Client: How does a nanobody grip a site that mixes greasy side chains with charged ones? My target is a GYD domain-containing protein from a Deltaproteobacteria bacterium.

Target: MPVYVSLLRFTQQGVEAVKEQGSRMDRIKEAYRAAGGELIAYYATRGRYDGIAVYRMKDDAAAAAFCLAIMSKGNVRSETMRAFEEAEYREILGNLPS

Starting nanobody: QVKLQESGGGLVQPGESLTLSCAVSVRNFKYVDVGWYRQAPGKQREMVASITASGRTDYLDSVKGRFTVSRDNTKNTVKLQMNSLKPEDTAIYYCNAEDFDFVSEKQYWGQGTQVTVSS

Here is the predicted structure of the unmutated complex.
Amino acid sequence: MPVYVSLLRFTQQGVEAVKEQGSRMDRIKEAYRAAGGELIAYYATRGRYDGIAVYRMKDDAAAAAFCLAIMSKGNVRSETMRAFEEAEYREILGNLPS
Amino acid sequence: QVKLQESGGGLVQPGESLTLSCAVSVRNFKYVDVGWYRQAPGKQREMVASITASGRTDYLDSVKGRFTVSRDNTKNTVKLQMNSLKPEDTAIYYCNAEDFDFVSEKQYWGQGTQVTVSS
């Protein structure tokens, strides 16, 4: 199952709405499951980005739809990359033309 | 705008069945967790049944085996099938939706529907 990395920035609306509430991460994990995927890791960050989500999704269309669902709430913007785990990347390198 | 509307309440005899329905007007309903709560006069509101976005269910012990919660993501509805109703099930039943968000958690409540089981 493909892996993705989303870099998250809070919008002004998101910064104003931010609260620490008990089950928020559990709700987020359930949303990834409902999309047919899995949240692998989440890190709150400081600097240019406010968070990093690493997750699996069925394909690019599923990842894109989920990212749009998140962004449609107006609290975050995401920049998303397709990521390759080490074994997967080794396979890609093994297919380089000779 | 999120809006929840319950329906299906009424007056029934002990042992009868009712189906409650919650219509949930929200963008991306498939990512929303939904619960049924009830409140009898003079008592605290209690969770009766819940269904997560991925379809996992949970029930209050006293209703296990009698109540079944289900969801239809194509119709944006959640139903509570209530079988073998007892007088102690008399309450106002509320639908609750929990949306996901990286910054905050939001909950939404319906107006409630009365269920009365005659004693």

Consultant: It has to cover nonpolar surface while leaving polar groups a partner or access to water. All the structures and outcomes here are computed, and none is measured. Numbering runs sequentially along each chain, without an antibody scheme.

Client: Start with Y31F. The binder's Tyr31, in CDR1, lies against the target's Ala31, Ala34, Ala35, Phe66 and Ala69.

Consultant: It is predicted to bind worse, with no reliable placement on the target. Only a hydroxyl is removed, and the tyrosine's contacts don't explain the loss.

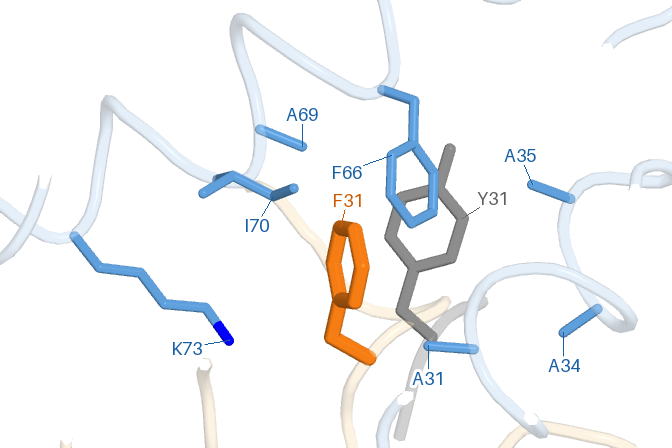
Y31F near target Ala31, Phe66 and Ala69, with the old side chain gray, the new one orange and target residues blue. Only one of the repeated predictions is pictured each time, with dashes for its possible hydrogen bonds; the description keeps to bonds found in a majority of the models.

Client: And Y31S, on that same patch?

Consultant: A large predicted loss, again without a dependable pose. Serine is probably too small and polar to cover those alanines and Phe66.

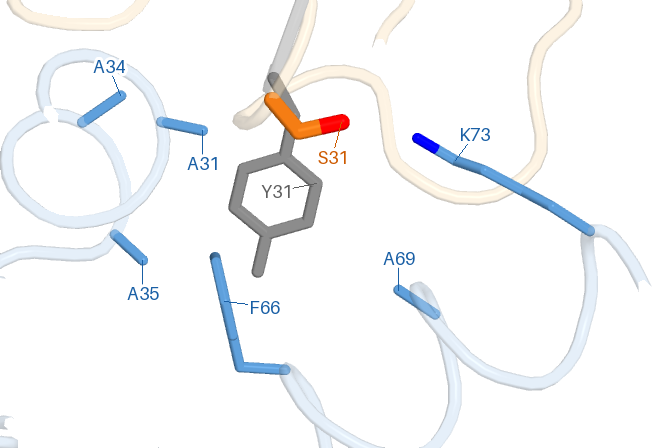
Y31S beside target Ala31, Ala35 and Phe66.

Client: What about Y31A+F102W? The binder's Phe102, in CDR3, sits among target Leu8, Ile28, Tyr32, Tyr42 and Ile70, with a backbone hydrogen bond to Arg24.

Consultant: The pair is computed to be strongly unfavorable, and its placement is uncertain. Alanine may leave the patch bare, or tryptophan may crowd the pocket.

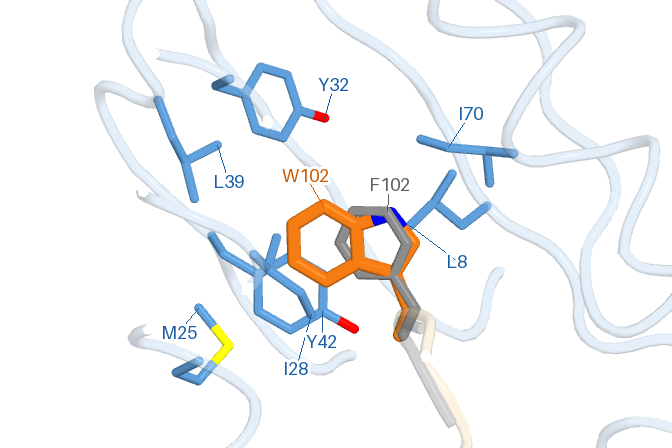
F102W among target Leu8, Ile28, Tyr32 and Tyr42.

Client: Consider K30I+F100P. In CDR1, Lys30 grazes target Ala34 and Ala35; in CDR3, Phe100 contacts target Arg27, Ile28, Ala31, Phe66, Ile70 and Lys73.

Consultant: The modelled interface improves, and this becomes the working design. Ile30 just brushes Ala34, which the binder's Tyr31 no longer contacts. Pro100 keeps Arg27, Ile28 and Ala31, and its backbone hydrogen-bonds to Lys73. Proline may stiffen the loop in a useful shape, though neither swap can be credited alone.

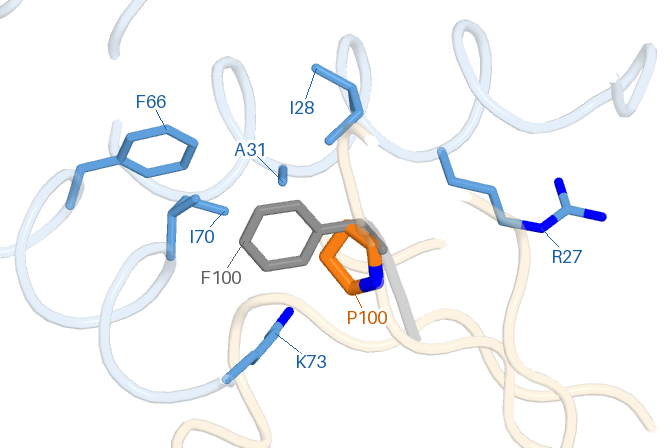
F100P beside target Arg27, Ile28, Ala31 and Lys73.

Client: How about D33N+S54N? In CDR1, Asp33 forms a salt bridge with target Arg27; in CDR2, Ser54 hydrogen-bonds to target Glu30 and touches Arg33.

Consultant: That is predicted to bind far worse, and no convincing complex emerges. Asparagine may fit poorly at either position, but their effects can't be separated.

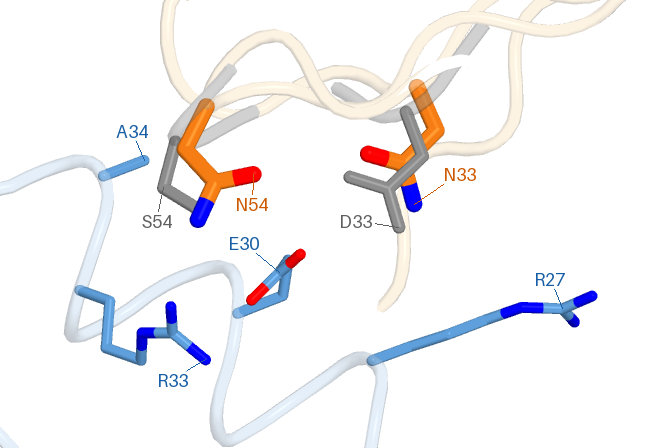
D33N+S54N near target Arg27, Glu30 and Arg33.

Client: And S54R+D101N? Besides that serine, it replaces CDR3's Asp101, which touches and hydrogen-bonds to target Asn75.

Consultant: The predicted loss is large, with the pose unresolved. Arginine would bring bulk and positive charge near the target's Arg33, while asparagine removes a negative charge from a loop facing several basic residues. Either could hurt.

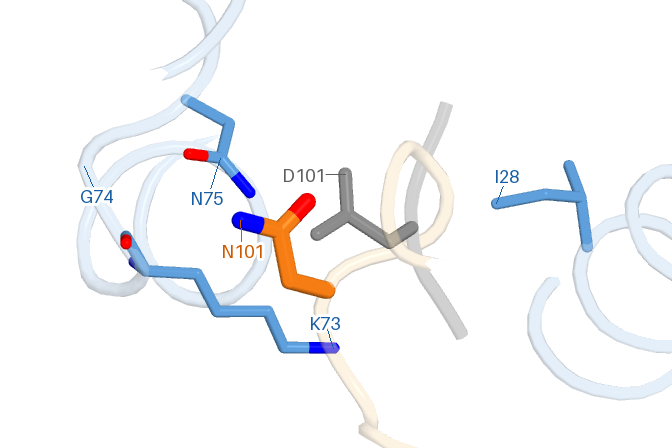
D101N near target Lys73 and Asn75, overlaid on the earlier design's pose.

Client: Take T52V+F102S. CDR2's Thr52 rests on target Glu30 and hydrogen-bonds to it, while Phe102 fills its pocket.

Consultant: This is computed to be very unfavorable, with no trustworthy arrangement. Valine resembles threonine in shape but lacks the hydroxyl, and serine would leave the pocket largely empty.

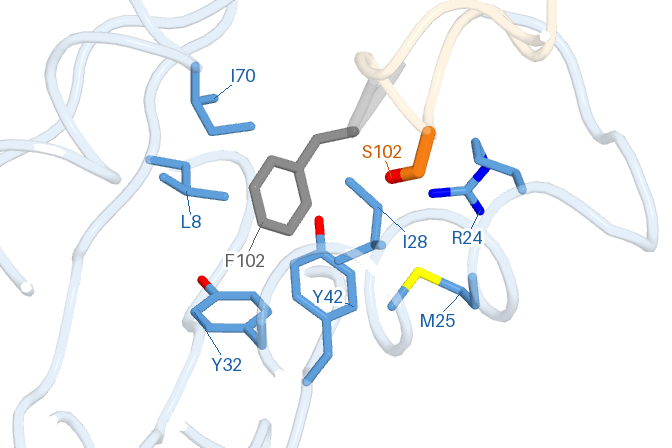
F102S among target Leu8, Ile28 and Tyr42, overlaid on the earlier design's pose.

Client: What does D101S+S104G do? Asp101 bonds to target Asn75, and Ser104, also in CDR3, touches target Lys19.

Consultant: The modelled interface deteriorates sharply, leaving the docking uncertain. Serine may not replace the aspartate's polar interactions, and glycine may loosen the loop.

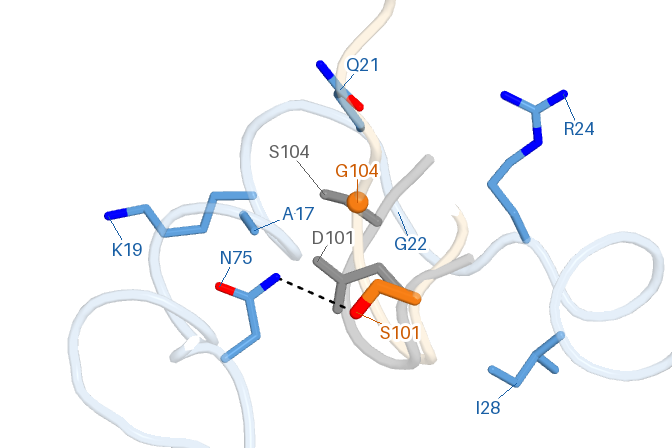
D101S+S104G near target Lys19 and Asn75.

Client: And D99E? CDR3's Asp99 lies against target Lys73 in a salt bridge.

Consultant: A predicted gain, so the working design takes it. The longer Glu99 still touches Lys73, but without the bridge. The binder's Val103 gains contact with target Ala17, while Asp101 loses its packing against Asn75 and Glu105 its bridge to Arg27. The loop may settle differently, but these contacts don't clearly explain the gain.

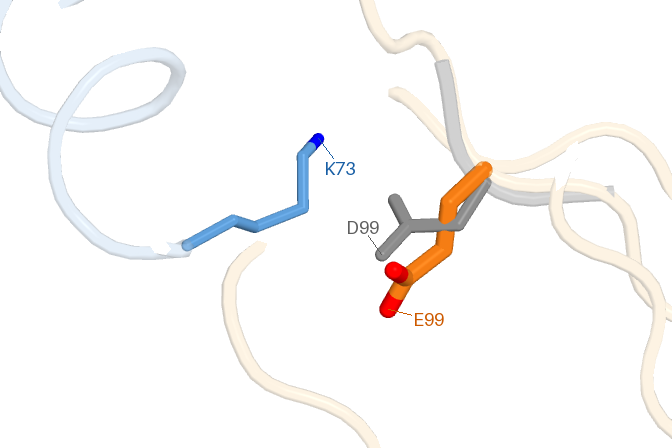
D99E beside target Lys73.

Client: What of A53L+F102V? CDR2's Ala53 only skims target Glu30 and Ala34, and Phe102 is in the pocket.

Consultant: It is predicted to bind much worse and has no well-defined pose. Valine is nonpolar but probably too short for the pocket; leucine might also crowd the target's helix.

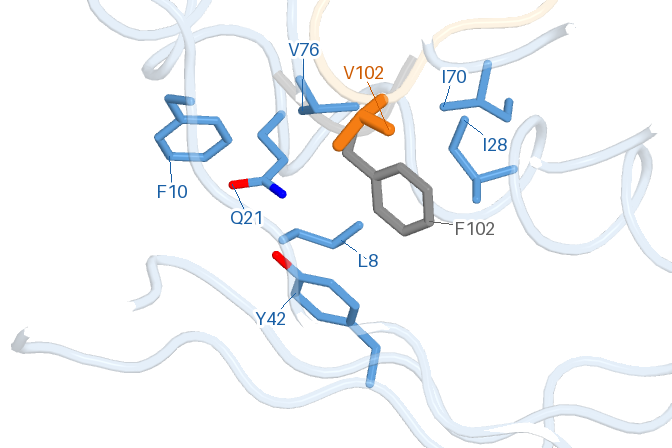
F102V among target Leu8, Ile28, Tyr42 and Ile70.

Client: Consider D33S+E105S. Asp33 bridges to target Arg27 but sits near the like-charged Glu30. CDR3's Glu105 touches target Gln21 and Ser23, hydrogen-bonding to the latter.

Consultant: The pair is computed to be favorable and joins the working design. Ser33 still touches Arg27, and Ser105 meets Arg24. The binder's Ala53 now rests on Glu30, and Ser54 adds a backbone hydrogen bond to it. Less repulsion may let CDR2 nestle closer, although either swap could supply the gain.

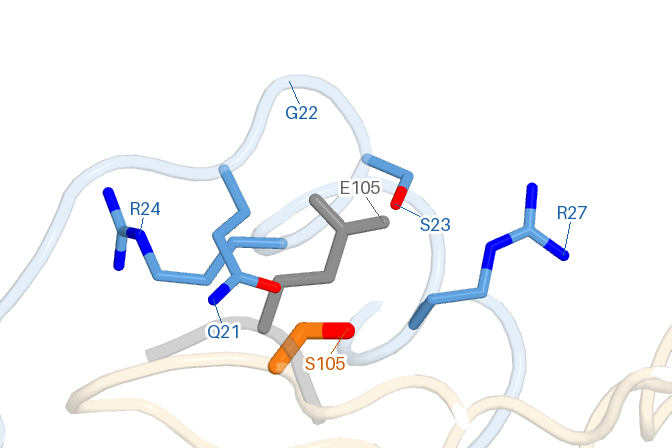
E105S near target Gln21, Ser23 and Arg24.

Client: How does P100S+F102G fare? Pro100 lies on target Arg27, Ile28 and Ala31, next to the pocket holding Phe102.

Consultant: There is a heavy predicted loss. Ser100 hardly reaches those residues, and Gly102 makes only a backbone hydrogen bond to target Tyr32. The binder's Glu98 gains a salt bridge to Arg24, but Val103 loses target Phe10, Gly14 and Ala17. The new polar bonds apparently can't repay so much lost packing.

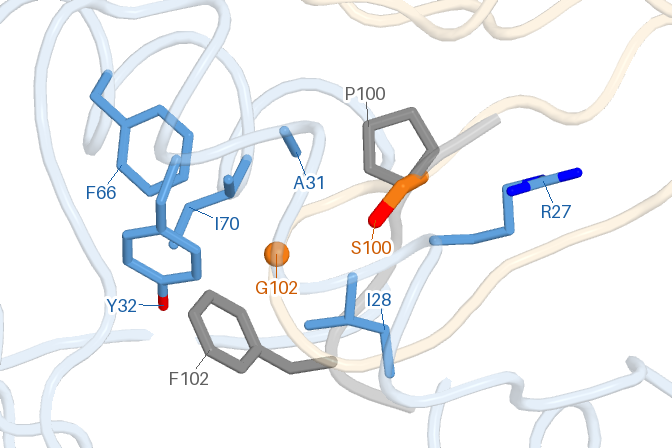
P100S+F102G near target Ile28, Ala31 and Tyr32, with the old binder overlaid on the new pose.

Client: And T52L+P100T? Thr52 hydrogen-bonds to target Glu30, and Pro100's backbone to target Lys73.

Consultant: The modelled interface deteriorates badly. Leu52 touches Arg27 and Glu30, Thr100 touches Arg24, Arg27 and Ile28, and both hydrogen bonds disappear. The binder's Tyr31, Ser33 and Ala53 also shed contacts, suggesting that extra bulk or a freer loop shifts the fit.

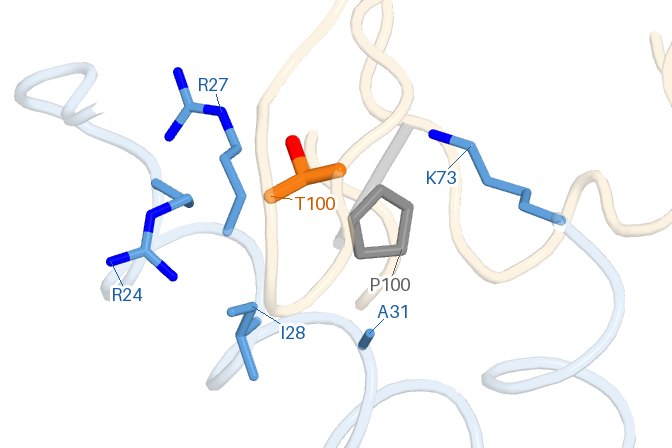
P100T beside target Arg24, Arg27 and Ile28.

Client: What about A53Y+F102S? Ala53 now sits against target Glu30, and Phe102 remains in its pocket.

Consultant: It is predicted to bind far worse, with no credible placement. The emptied pocket is again a suspect, and tyrosine may be too large where alanine sits close.

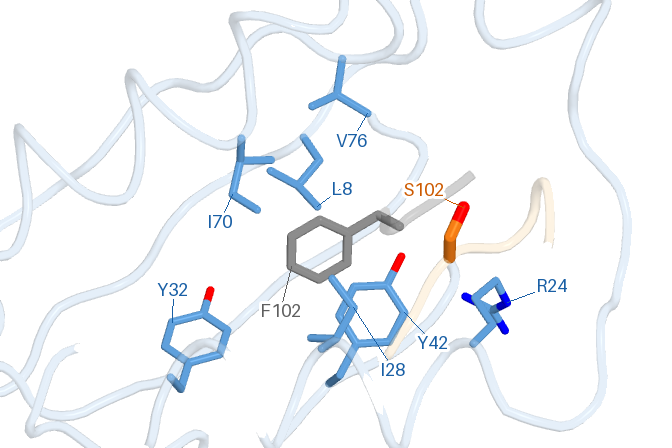
F102S among target Leu8, Tyr32 and Ile70, overlaid on the earlier design's pose.

Client: Take D101K+S105N. Asp101 now bridges to target Lys73 as well as bonding to Asn75, and Ser105 touches target Arg24.

Consultant: This is computed to be highly unfavorable, and the pose is in doubt. Lysine would put a positive charge near Lys73, a plausible cause, though the asparagine may contribute.

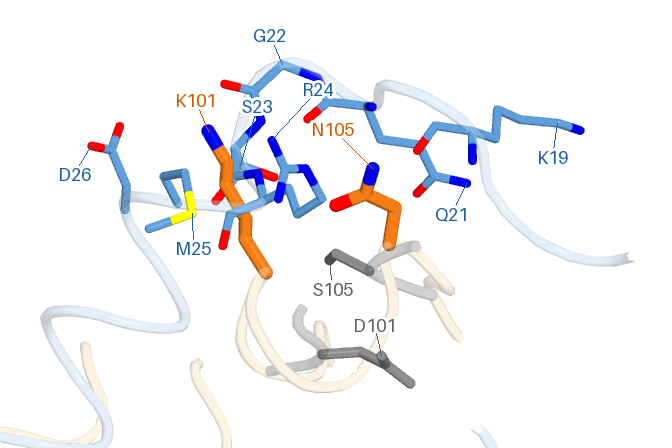
D101K+S105N with target Lys19, Gln21 and Arg24, overlaid on the earlier design's pose.

Client: And I30Y+F102E? Ile30 brushes target Ala34, and Phe102 has its nonpolar surroundings.

Consultant: A large predicted loss. Tyr30 still only grazes Ala34. Glu102 touches target Leu8 and Tyr42 and hydrogen-bonds to Tyr32, but gives up Ile28 and Ile70. The binder's Val103 trades its backbone bond with Lys19 for one with Arg24, while Ser54 and Pro100 each lose a contact. Burying a charge probably costs more than the new bonds return.

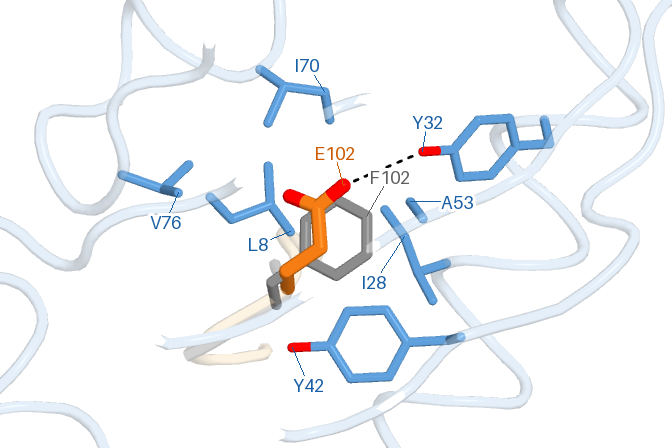
F102E among target Leu8, Tyr32 and Tyr42.

Client: How about Y31V+S54E? Tyr31 covers target Ala31, Ala35, Phe66 and Ala69; Ser54 bonds to target Glu30 and touches Arg33.

Consultant: The modelled interface deteriorates greatly. Val31 reaches only the target's Ala31. Glu54 gains a salt bridge to Arg33 but lies near Glu30, and the hydrogen bonds from binder positions 52 and 54 to that glutamate vanish. Lost coverage and repulsion may both matter.

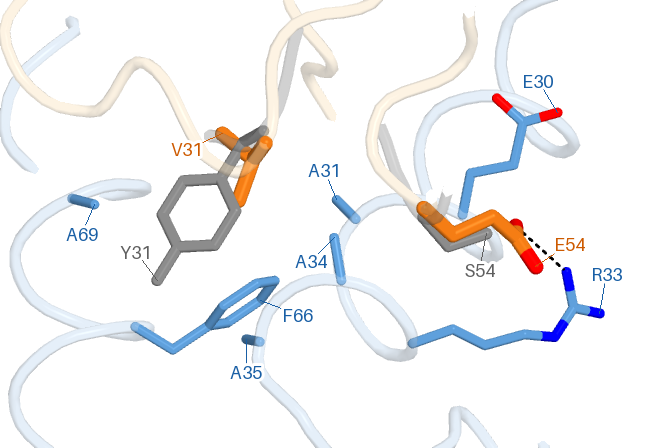
Y31V+S54E near target Glu30, Ala31, Arg33 and Phe66.

Client: And Y31F in the present working design, where Tyr31 covers that same patch?

Consultant: Predicted binding is about unchanged, so tyrosine stays. Phe31 keeps the same partners, while the binder's Ser105 trades contact with target Arg24 for a hydrogen bond to Gln21. The ring seems sufficient here, but the same swap gave a predicted loss in the starting design, so the hydroxyl's value may depend on the rest of the binder.

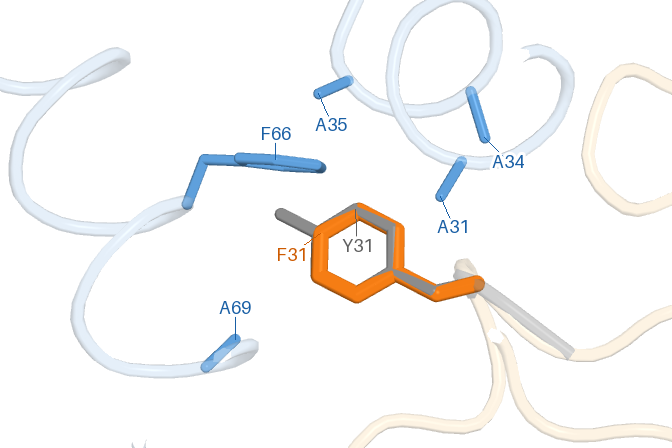
Y31F beside target Ala31, Ala35, Phe66 and Ala69.

Client: Which design comes out best overall?

Consultant: The one carrying K30I+D33S+D99E+F100P+E105S. It is predicted to bind far better than the start, and its interface is modelled with confidence.

Its sequence: QVKLQESGGGLVQPGESLTLSCAVSVRNFIYVSVGWYRQAPGKQREMVASITASGRTDYLDSVKGRFTVSRDNTKNTVKLQMNSLKPEDTAIYYCNAEEPDFVSSKQYWGQGTQVTVSS

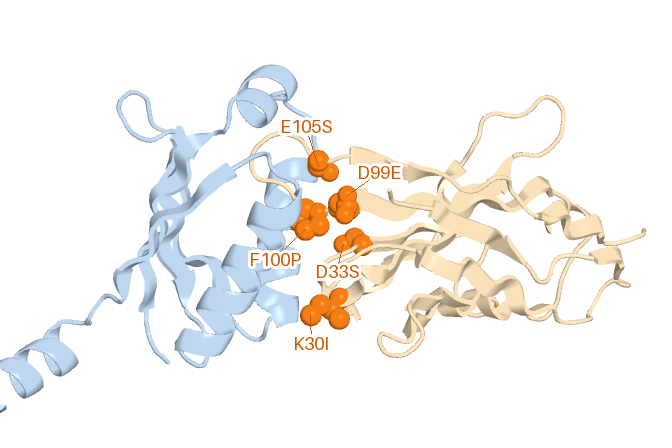
The final complex, with the target pale blue, the binder pale orange and side chains that differ from the start as orange spheres.

Client: So what does this target want from a binder?

Consultant: The predictions favor Phe102 in the pocket formed by target Leu8, Ile28, Tyr32, Tyr42 and Ile70, and an aromatic ring at binder position 31 over the alanines and Phe66. Every replacement of Phe102 came with a large predicted loss, though always alongside another swap. In CDR3, they also favor Glu99, Pro100 and an acidic Asp101 by the target's Lys73 and Asn75. The binder's Val103, against Phe10 and Val18, and Glu98, bridging to Arg27, contribute contacts but were never varied.

Around the target's Glu30, the predictions favor small side chains: hydroxyl-bearing Thr52 and Ser54, with Ala53 between them and Arg56 supplying a salt bridge. Serines at binder positions 33 and 105 are favored as a pair, so not every salt bridge needs keeping. The changes to avoid, on these predictions, are shrinking either aromatic anchor, putting charge in the pocket, placing a positive residue at 101, and crowding the target's Glu30 with bulky or acidic groups.